The target is a STAS-like domain-containing protein from Bacillaceae, and the sequence here may be just one domain of it. The binding site spans several helices and nearby loops, with a mix of hydrophobic, polar and charged side chains.

Target sequence: MNINVFDIIGRSALSMSKGNDLYEVIIRHIKKGEKITLNFENVEMFASLFFNTSIGRLLKDYKPEELSEKVRFENLTPVGKDLLRRSIRNSAEYFSNESVRTAIDKVVPEIEGKDR

Starting minibinder, 87 residues: SIKYEDLDPEDKEVVDSQPYMSIVIKKLEKKLGLKRPMTSNEILIYMANHVKEFKKLVKSVLGVDDKELKKILKFFLGQFLYPFLLQ

All structures and effects below are predictions from a structural model, plausible but never measured. Each step mutates the current lead, the best design so far, and is compared with it.

## What does Leu77Phe do?

Predicted affinity is essentially unchanged. Leu77, in the binder's fourth helix, rests against the target's Ile111, and the larger phenylalanine reaches Val107 as well. This hydrophobic patch seems to accept either side chain, and leucine stays.

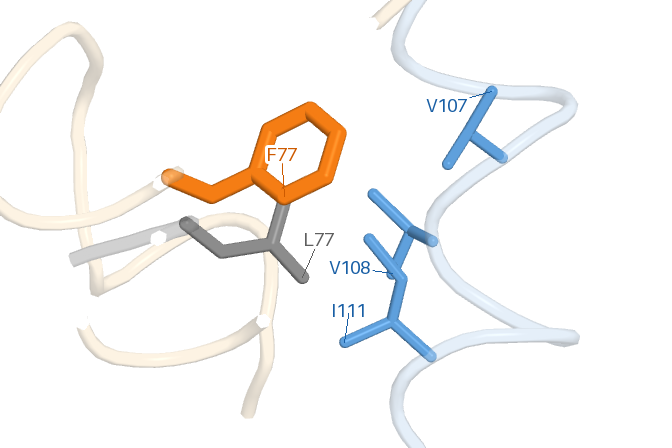
Leu77Phe beside the target's Val107, Val108 and Ile111, with the old side chain gray, the new one orange and target residues blue. Here and below, any dashes link polar atoms that lie close in one sampled model; the text goes by what most predictions agree on, which may be fewer bonds.

## How does Ser40Asp fare?

It scores above the starting design and becomes the current lead. Serine, in the binder's second helix, only grazes the target's Asn90. Aspartate hydrogen-bonds to that asparagine and lies against the target's Arg86, whose positive charge probably suits the new carboxylate.

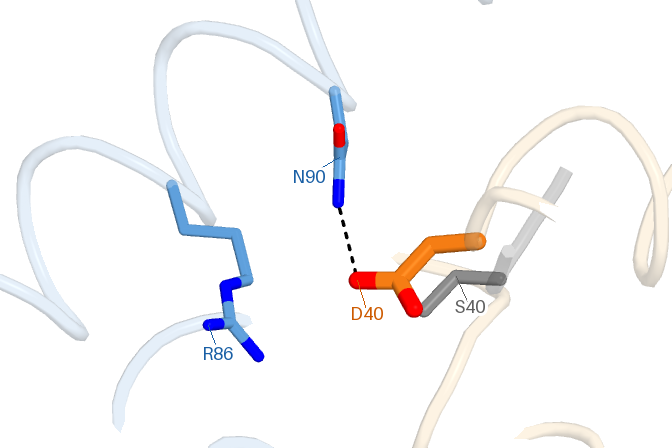
Ser40Asp with the target's Arg86 and Asn90.

## What about Asp11Val + Leu73Tyr?

Predicted affinity decreases sharply, and the pair is dropped. The binder's Asp11, in the first helix, hydrogen-bonds to the target's Ser12 and the backbone of Ser15, and forms a salt bridge with Lys18. Valine's side chain can do none of this. In the fourth helix, tyrosine puts a bulky, polar-tipped ring where Leu73 meets the target's Ile111. The mutant cannot be placed reliably on the target, and either mutation could be responsible.

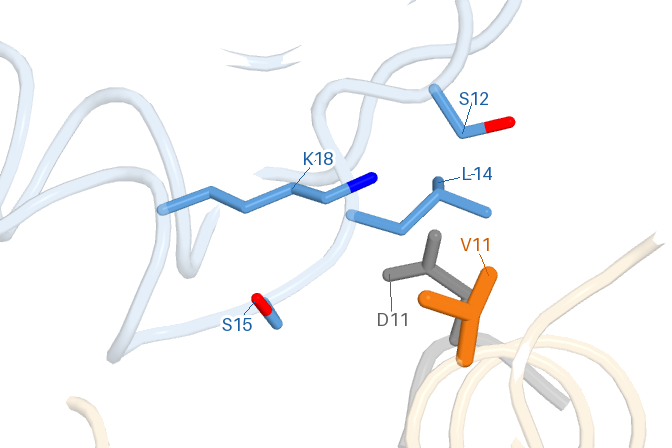
Asp11Val with the target's Ser12, Leu14, Ser15 and Lys18.

## What comes of Val14Ala + Ala48Tyr?

This pair scores far below the current lead and is discarded. Val14, in the binder's first helix, touches the target's Leu14, while Ala48, in the second, sits against the target's Ala103 and Ile104. Shrinking one may lose packing and enlarging the other may cause crowding, but the model gives no trustworthy complex to check.

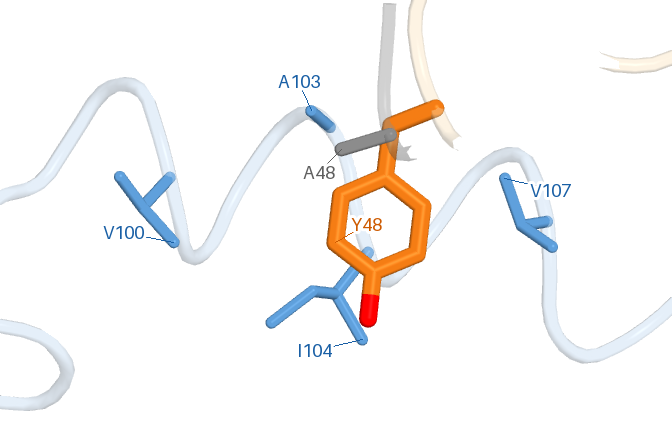
Ala48Tyr with the target's Val100, Ala103, Ile104 and Val107.

## Does Ile2Leu matter?

The design scores level with the current lead, so isoleucine remains. In the binder's N-terminal loop, Ile2 touches the target's Arg11 and Met45. Leucine, the same size but differently branched, adds Ser12 and Glu44 without evident benefit.

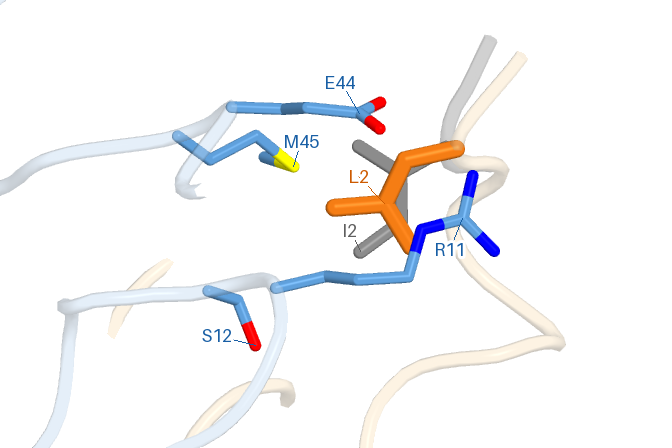
Ile2Leu with the target's Arg11, Ser12, Glu44 and Met45.

## What happens with Gln79Ile + Gln87Asn?

Predicted affinity decreases, and neither mutation is kept. Position 79, in the binder's fourth helix, retains its backbone hydrogen bond to the target's Asn52, which needs no particular side chain. At the binder's C-terminus, Gln87 has no stable contact, and asparagine only brushes the target's Arg57 and Glu112. The binder's Leu81 also loses the target's Tyr94, which may contribute, though the cause cannot be pinned on one mutation.

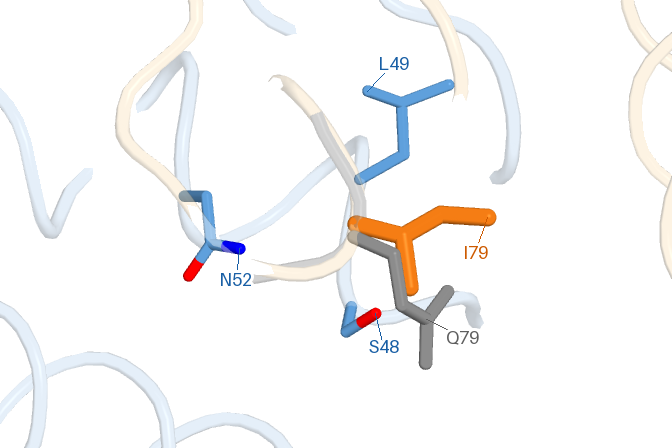
Gln79Ile with the target's Ser48, Leu49 and Asn52.

## How does Leu85Gly compare?

Predicted affinity increases, giving a new lead. Leu85, in the binder's C-terminal loop, rests on the target's Val108, whereas glycine merely skims Glu112. The gains appear nearby: the binder's Phe80 makes a backbone hydrogen bond to the target's Asn90, Tyr82 meets the target's Thr53, and Pro83 meets its Ile104. Glycine's flexibility may let the tail settle better, outweighing hydrogen bonds lost at the binder's Asn41 and Lys70.

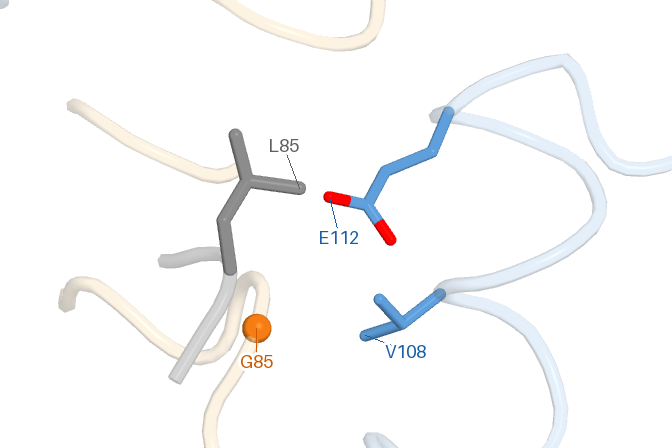
Leu85Gly with the target's Val108 and Glu112.

## And Gln79Glu + Tyr82Met?

The pair scores below the current lead and is set aside. The binder's Glu79 keeps glutamine's contacts with the target's Leu49 and Asn52. In the tail, Tyr82 lies against the target's Asn52, Thr53 and Arg57, while methionine reaches only Asn52 and Gly56. The backbone bond from the binder's Phe80 to the target's Asn90 also disappears. Losing the broad ring is a plausible cause, but so is the added charge.

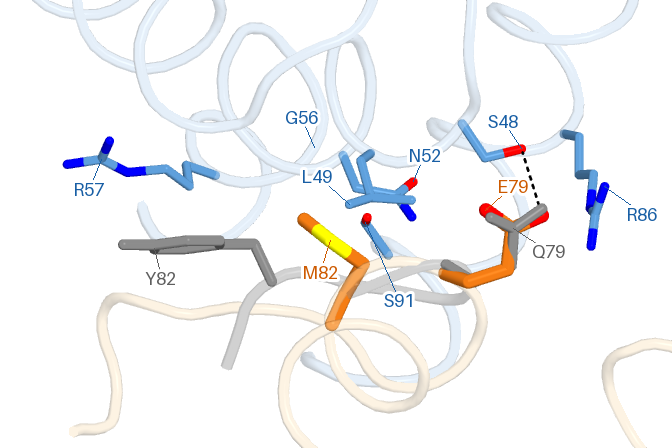
Tyr82Met and Gln79Glu with the target's Ser48, Leu49, Asn52, Gly56, Arg57, Arg86 and Ser91.

## What does Ile45Ala + Leu81Val change?

Predicted affinity holds about steady, and the current lead stands. Position 45, in the binder's second helix, has no lasting target contact either way. In the tail, valine touches the target's Tyr94 as leucine did. The binder's Pro83 loses contacts while Phe84 gains the target's Arg57 and Tyr94, perhaps an even trade.

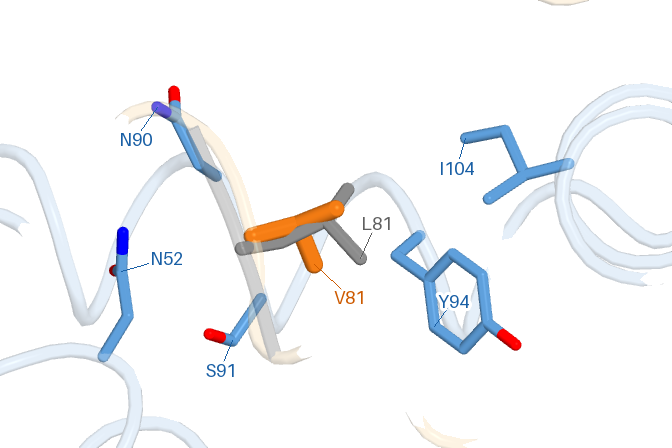
Leu81Val with the target's Asn52, Asn90, Ser91, Tyr94 and Ile104.

## Where does Ile2Leu + Val51Met land?

It scores above the current lead, and both mutations are carried forward. The binder's Leu2 adds the target's Ser12 to Arg11 and Met45. In the third helix, Met51 keeps valine's contact with the target's Val107 but loses Glu110. Farther away, the binder's Lys74 gains a salt bridge to the target's Glu112, and Tyr82 a hydrogen bond to its Arg57. Ile2Leu alone was neutral on an earlier lead, which hints at methionine or the combination, though the local contacts explain little.

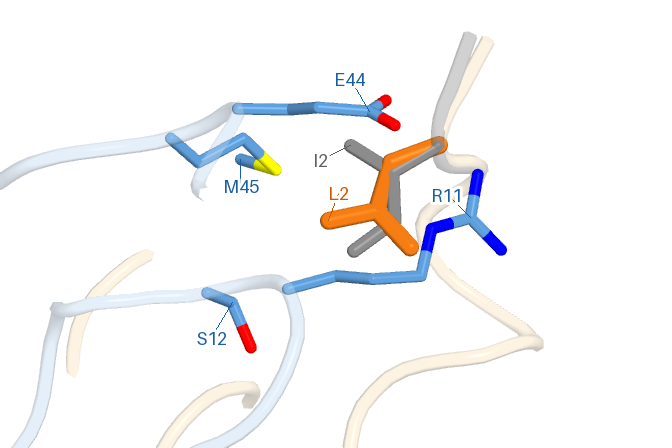
Ile2Leu with the target's Arg11, Ser12, Glu44 and Met45.

## Does Asp11Glu make a difference?

Predicted affinity barely moves, so aspartate stays. The longer acid keeps the hydrogen bond to the target's Ser12 and the salt bridge to Lys18, while its bond to the target's backbone shifts from Ser15 to Leu14. The binder's Asp8 loses its own bridge to Lys18. Either carboxylate seems to serve at position 11.

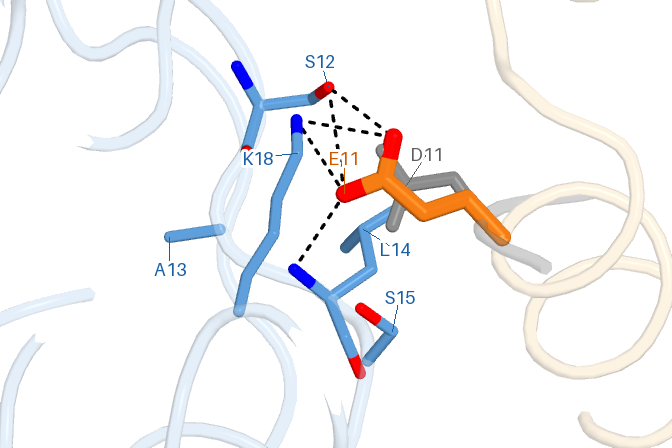
Asp11Glu with the target's Ser12, Ala13, Leu14, Ser15 and Lys18.

## How about Met47Tyr?

Predicted affinity decreases steeply, and methionine is retained. Met47, in the binder's second helix, lightly touches the target's Val107, while tyrosine presses against both Val107 and Ile111. The added contact does not explain the loss. A rigid ring with a hydroxyl may simply fit this hydrophobic patch less well than a flexible chain.

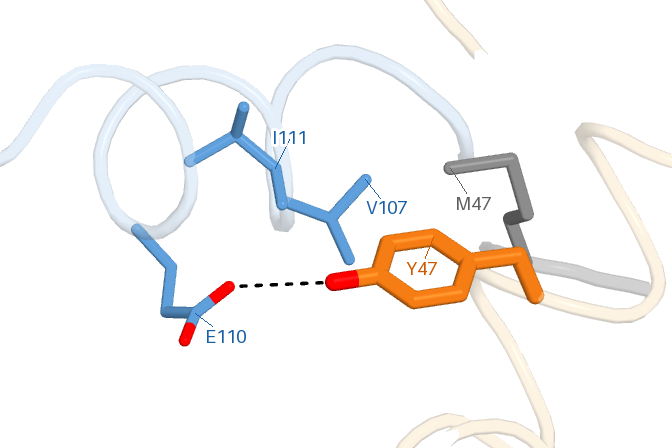
Met47Tyr with the target's Val107, Glu110 and Ile111.

## What follows from Gln18Ile + Phe80Leu?

The pair scores above the current lead and replaces it. Position 18, in the binder's first helix, makes no persistent target contact before or after. Position 80, in the fourth, keeps its backbone hydrogen bond to the target's Asn90. The new contacts come from the binder's Glu10, which touches the target's Ser15 and hydrogen-bonds to the backbone of Ser17. The benefit may be indirect, through the binder's own packing, and neither mutation can take sole credit.

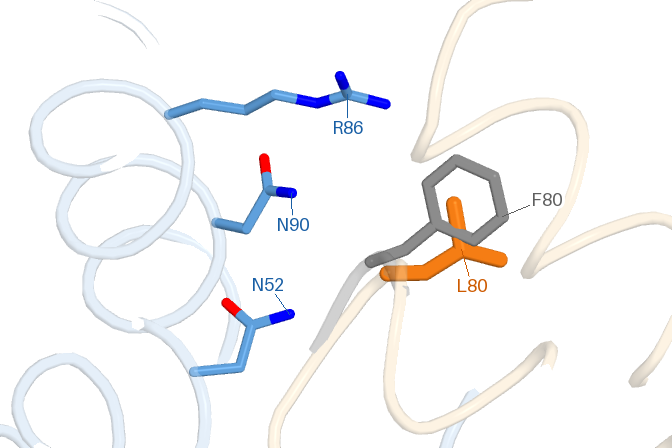
Phe80Leu with the target's Asn52, Arg86 and Asn90.

## What is the effect of His50Asn + Leu86Gly?

Predicted affinity decreases, so the current lead is unchanged. Position 50, in a binder loop, has no consistent target contact with either side chain. In the tail, Leu86 lies against the target's Val108 and Glu112. Glycine gives up that packing for a backbone hydrogen bond to the target's Lys60, possibly a poor exchange.

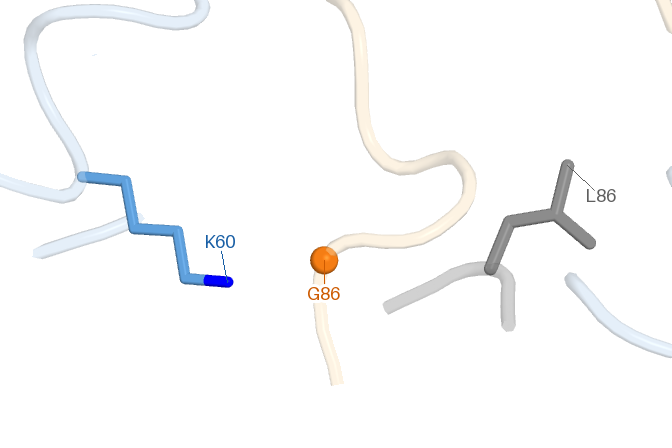
Leu86Gly with the target's Lys60, showing the old binder laid onto the new pose.

## How does Met51Lys + Leu81Val do?

It scores below the current lead and is not kept. The binder's Met51 now touches the target's Val107 and Glu110, and lysine swaps this packing for a salt bridge to Glu110. The binder's Val81 keeps the target's Asn90 and Tyr94 but loses leucine's reach to Ser91 and Ile104. Leu81Val was tolerated in an earlier pair, which casts suspicion on lysine, although Leu81 has more contacts to lose in this lead.

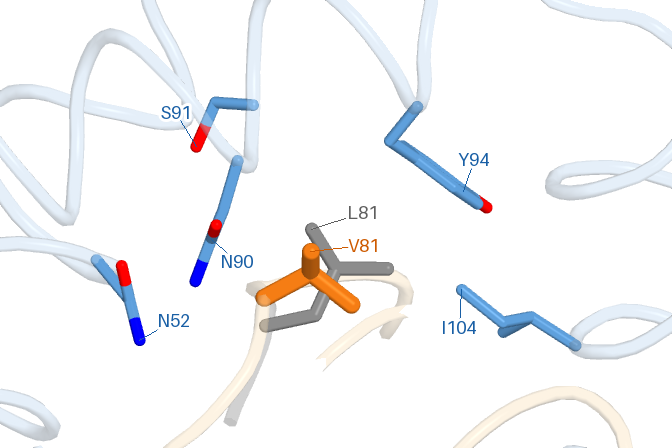
Leu81Val with the target's Asn52, Asn90, Ser91, Tyr94 and Ile104.

## What does Leu86Gly do alone?

Predicted affinity decreases, and leucine stays. Glycine loses the target's Val108 and Glu112 and finds no stable partner. As in the paired step, the binder's Asn41, Lys55 and Lys70 also lose contacts. This mutation therefore lowers the score without His50Asn, probably because Leu86 anchors the tail. Glycine helps at position 85 yet hurts one residue along.

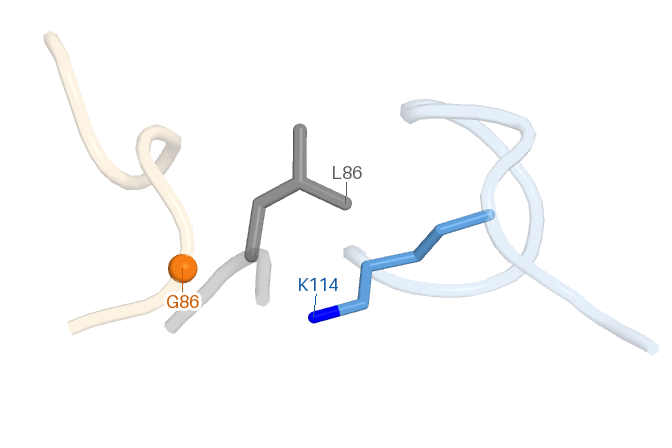
Leu86Gly with the target's Lys114, showing the old binder laid onto the new pose.

The best design overall carries Ile2Leu + Gln18Ile + Ser40Asp + Val51Met + Phe80Leu + Leu85Gly. It scores far above the start, with a confidently predicted interface.

Final sequence: SLKYEDLDPEDKEVVDSIPYMSIVIKKLEKKLGLKRPMTDNEILIYMANHMKEFKKLVKSVLGVDDKELKKILKFFLGQLLYPFGLQ

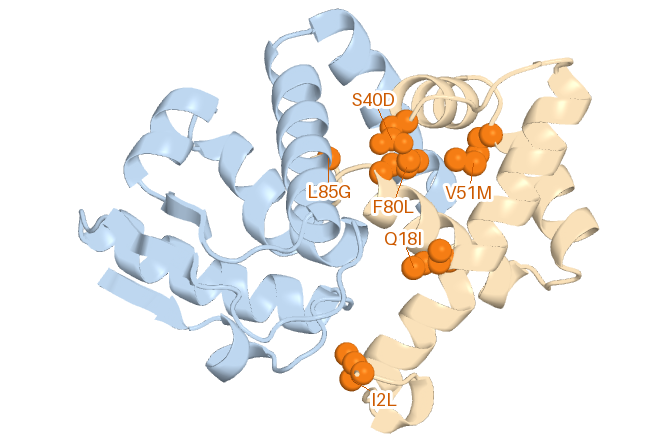
The final complex, with the target pale blue, the binder pale orange and side chains that differ from the start as orange spheres.

The predictions favor acids at two binder positions: aspartate at 40, facing the target's Arg86 and Asn90, and aspartate or glutamate at 11, facing its Ser12 and Lys18. Along the target's helix from Ala103 to Ile111, they favor nonpolar binder residues: Met47, Ala48, Met51, Leu73 and leucine or phenylalanine at 77. The binder's Lys70 and Lys74 complement the target's Glu112.

The binder's tail is predicted to do best with flexible Gly85 beside Leu86, which covers the target's Val108. The best design also keeps Leu81 against the target's Tyr94 and Tyr82 against its Arg57, while positions 78 to 80 hydrogen-bond through their backbone.

The clearest changes to avoid in the binder are tyrosine at 47 and glycine at 86. Valine at 11, alanine at 14, tyrosine at 48 or 73, lysine at 51, isoleucine or glutamate at 79 and methionine at 82 also warrant caution, though each scores poorly only as part of a pair.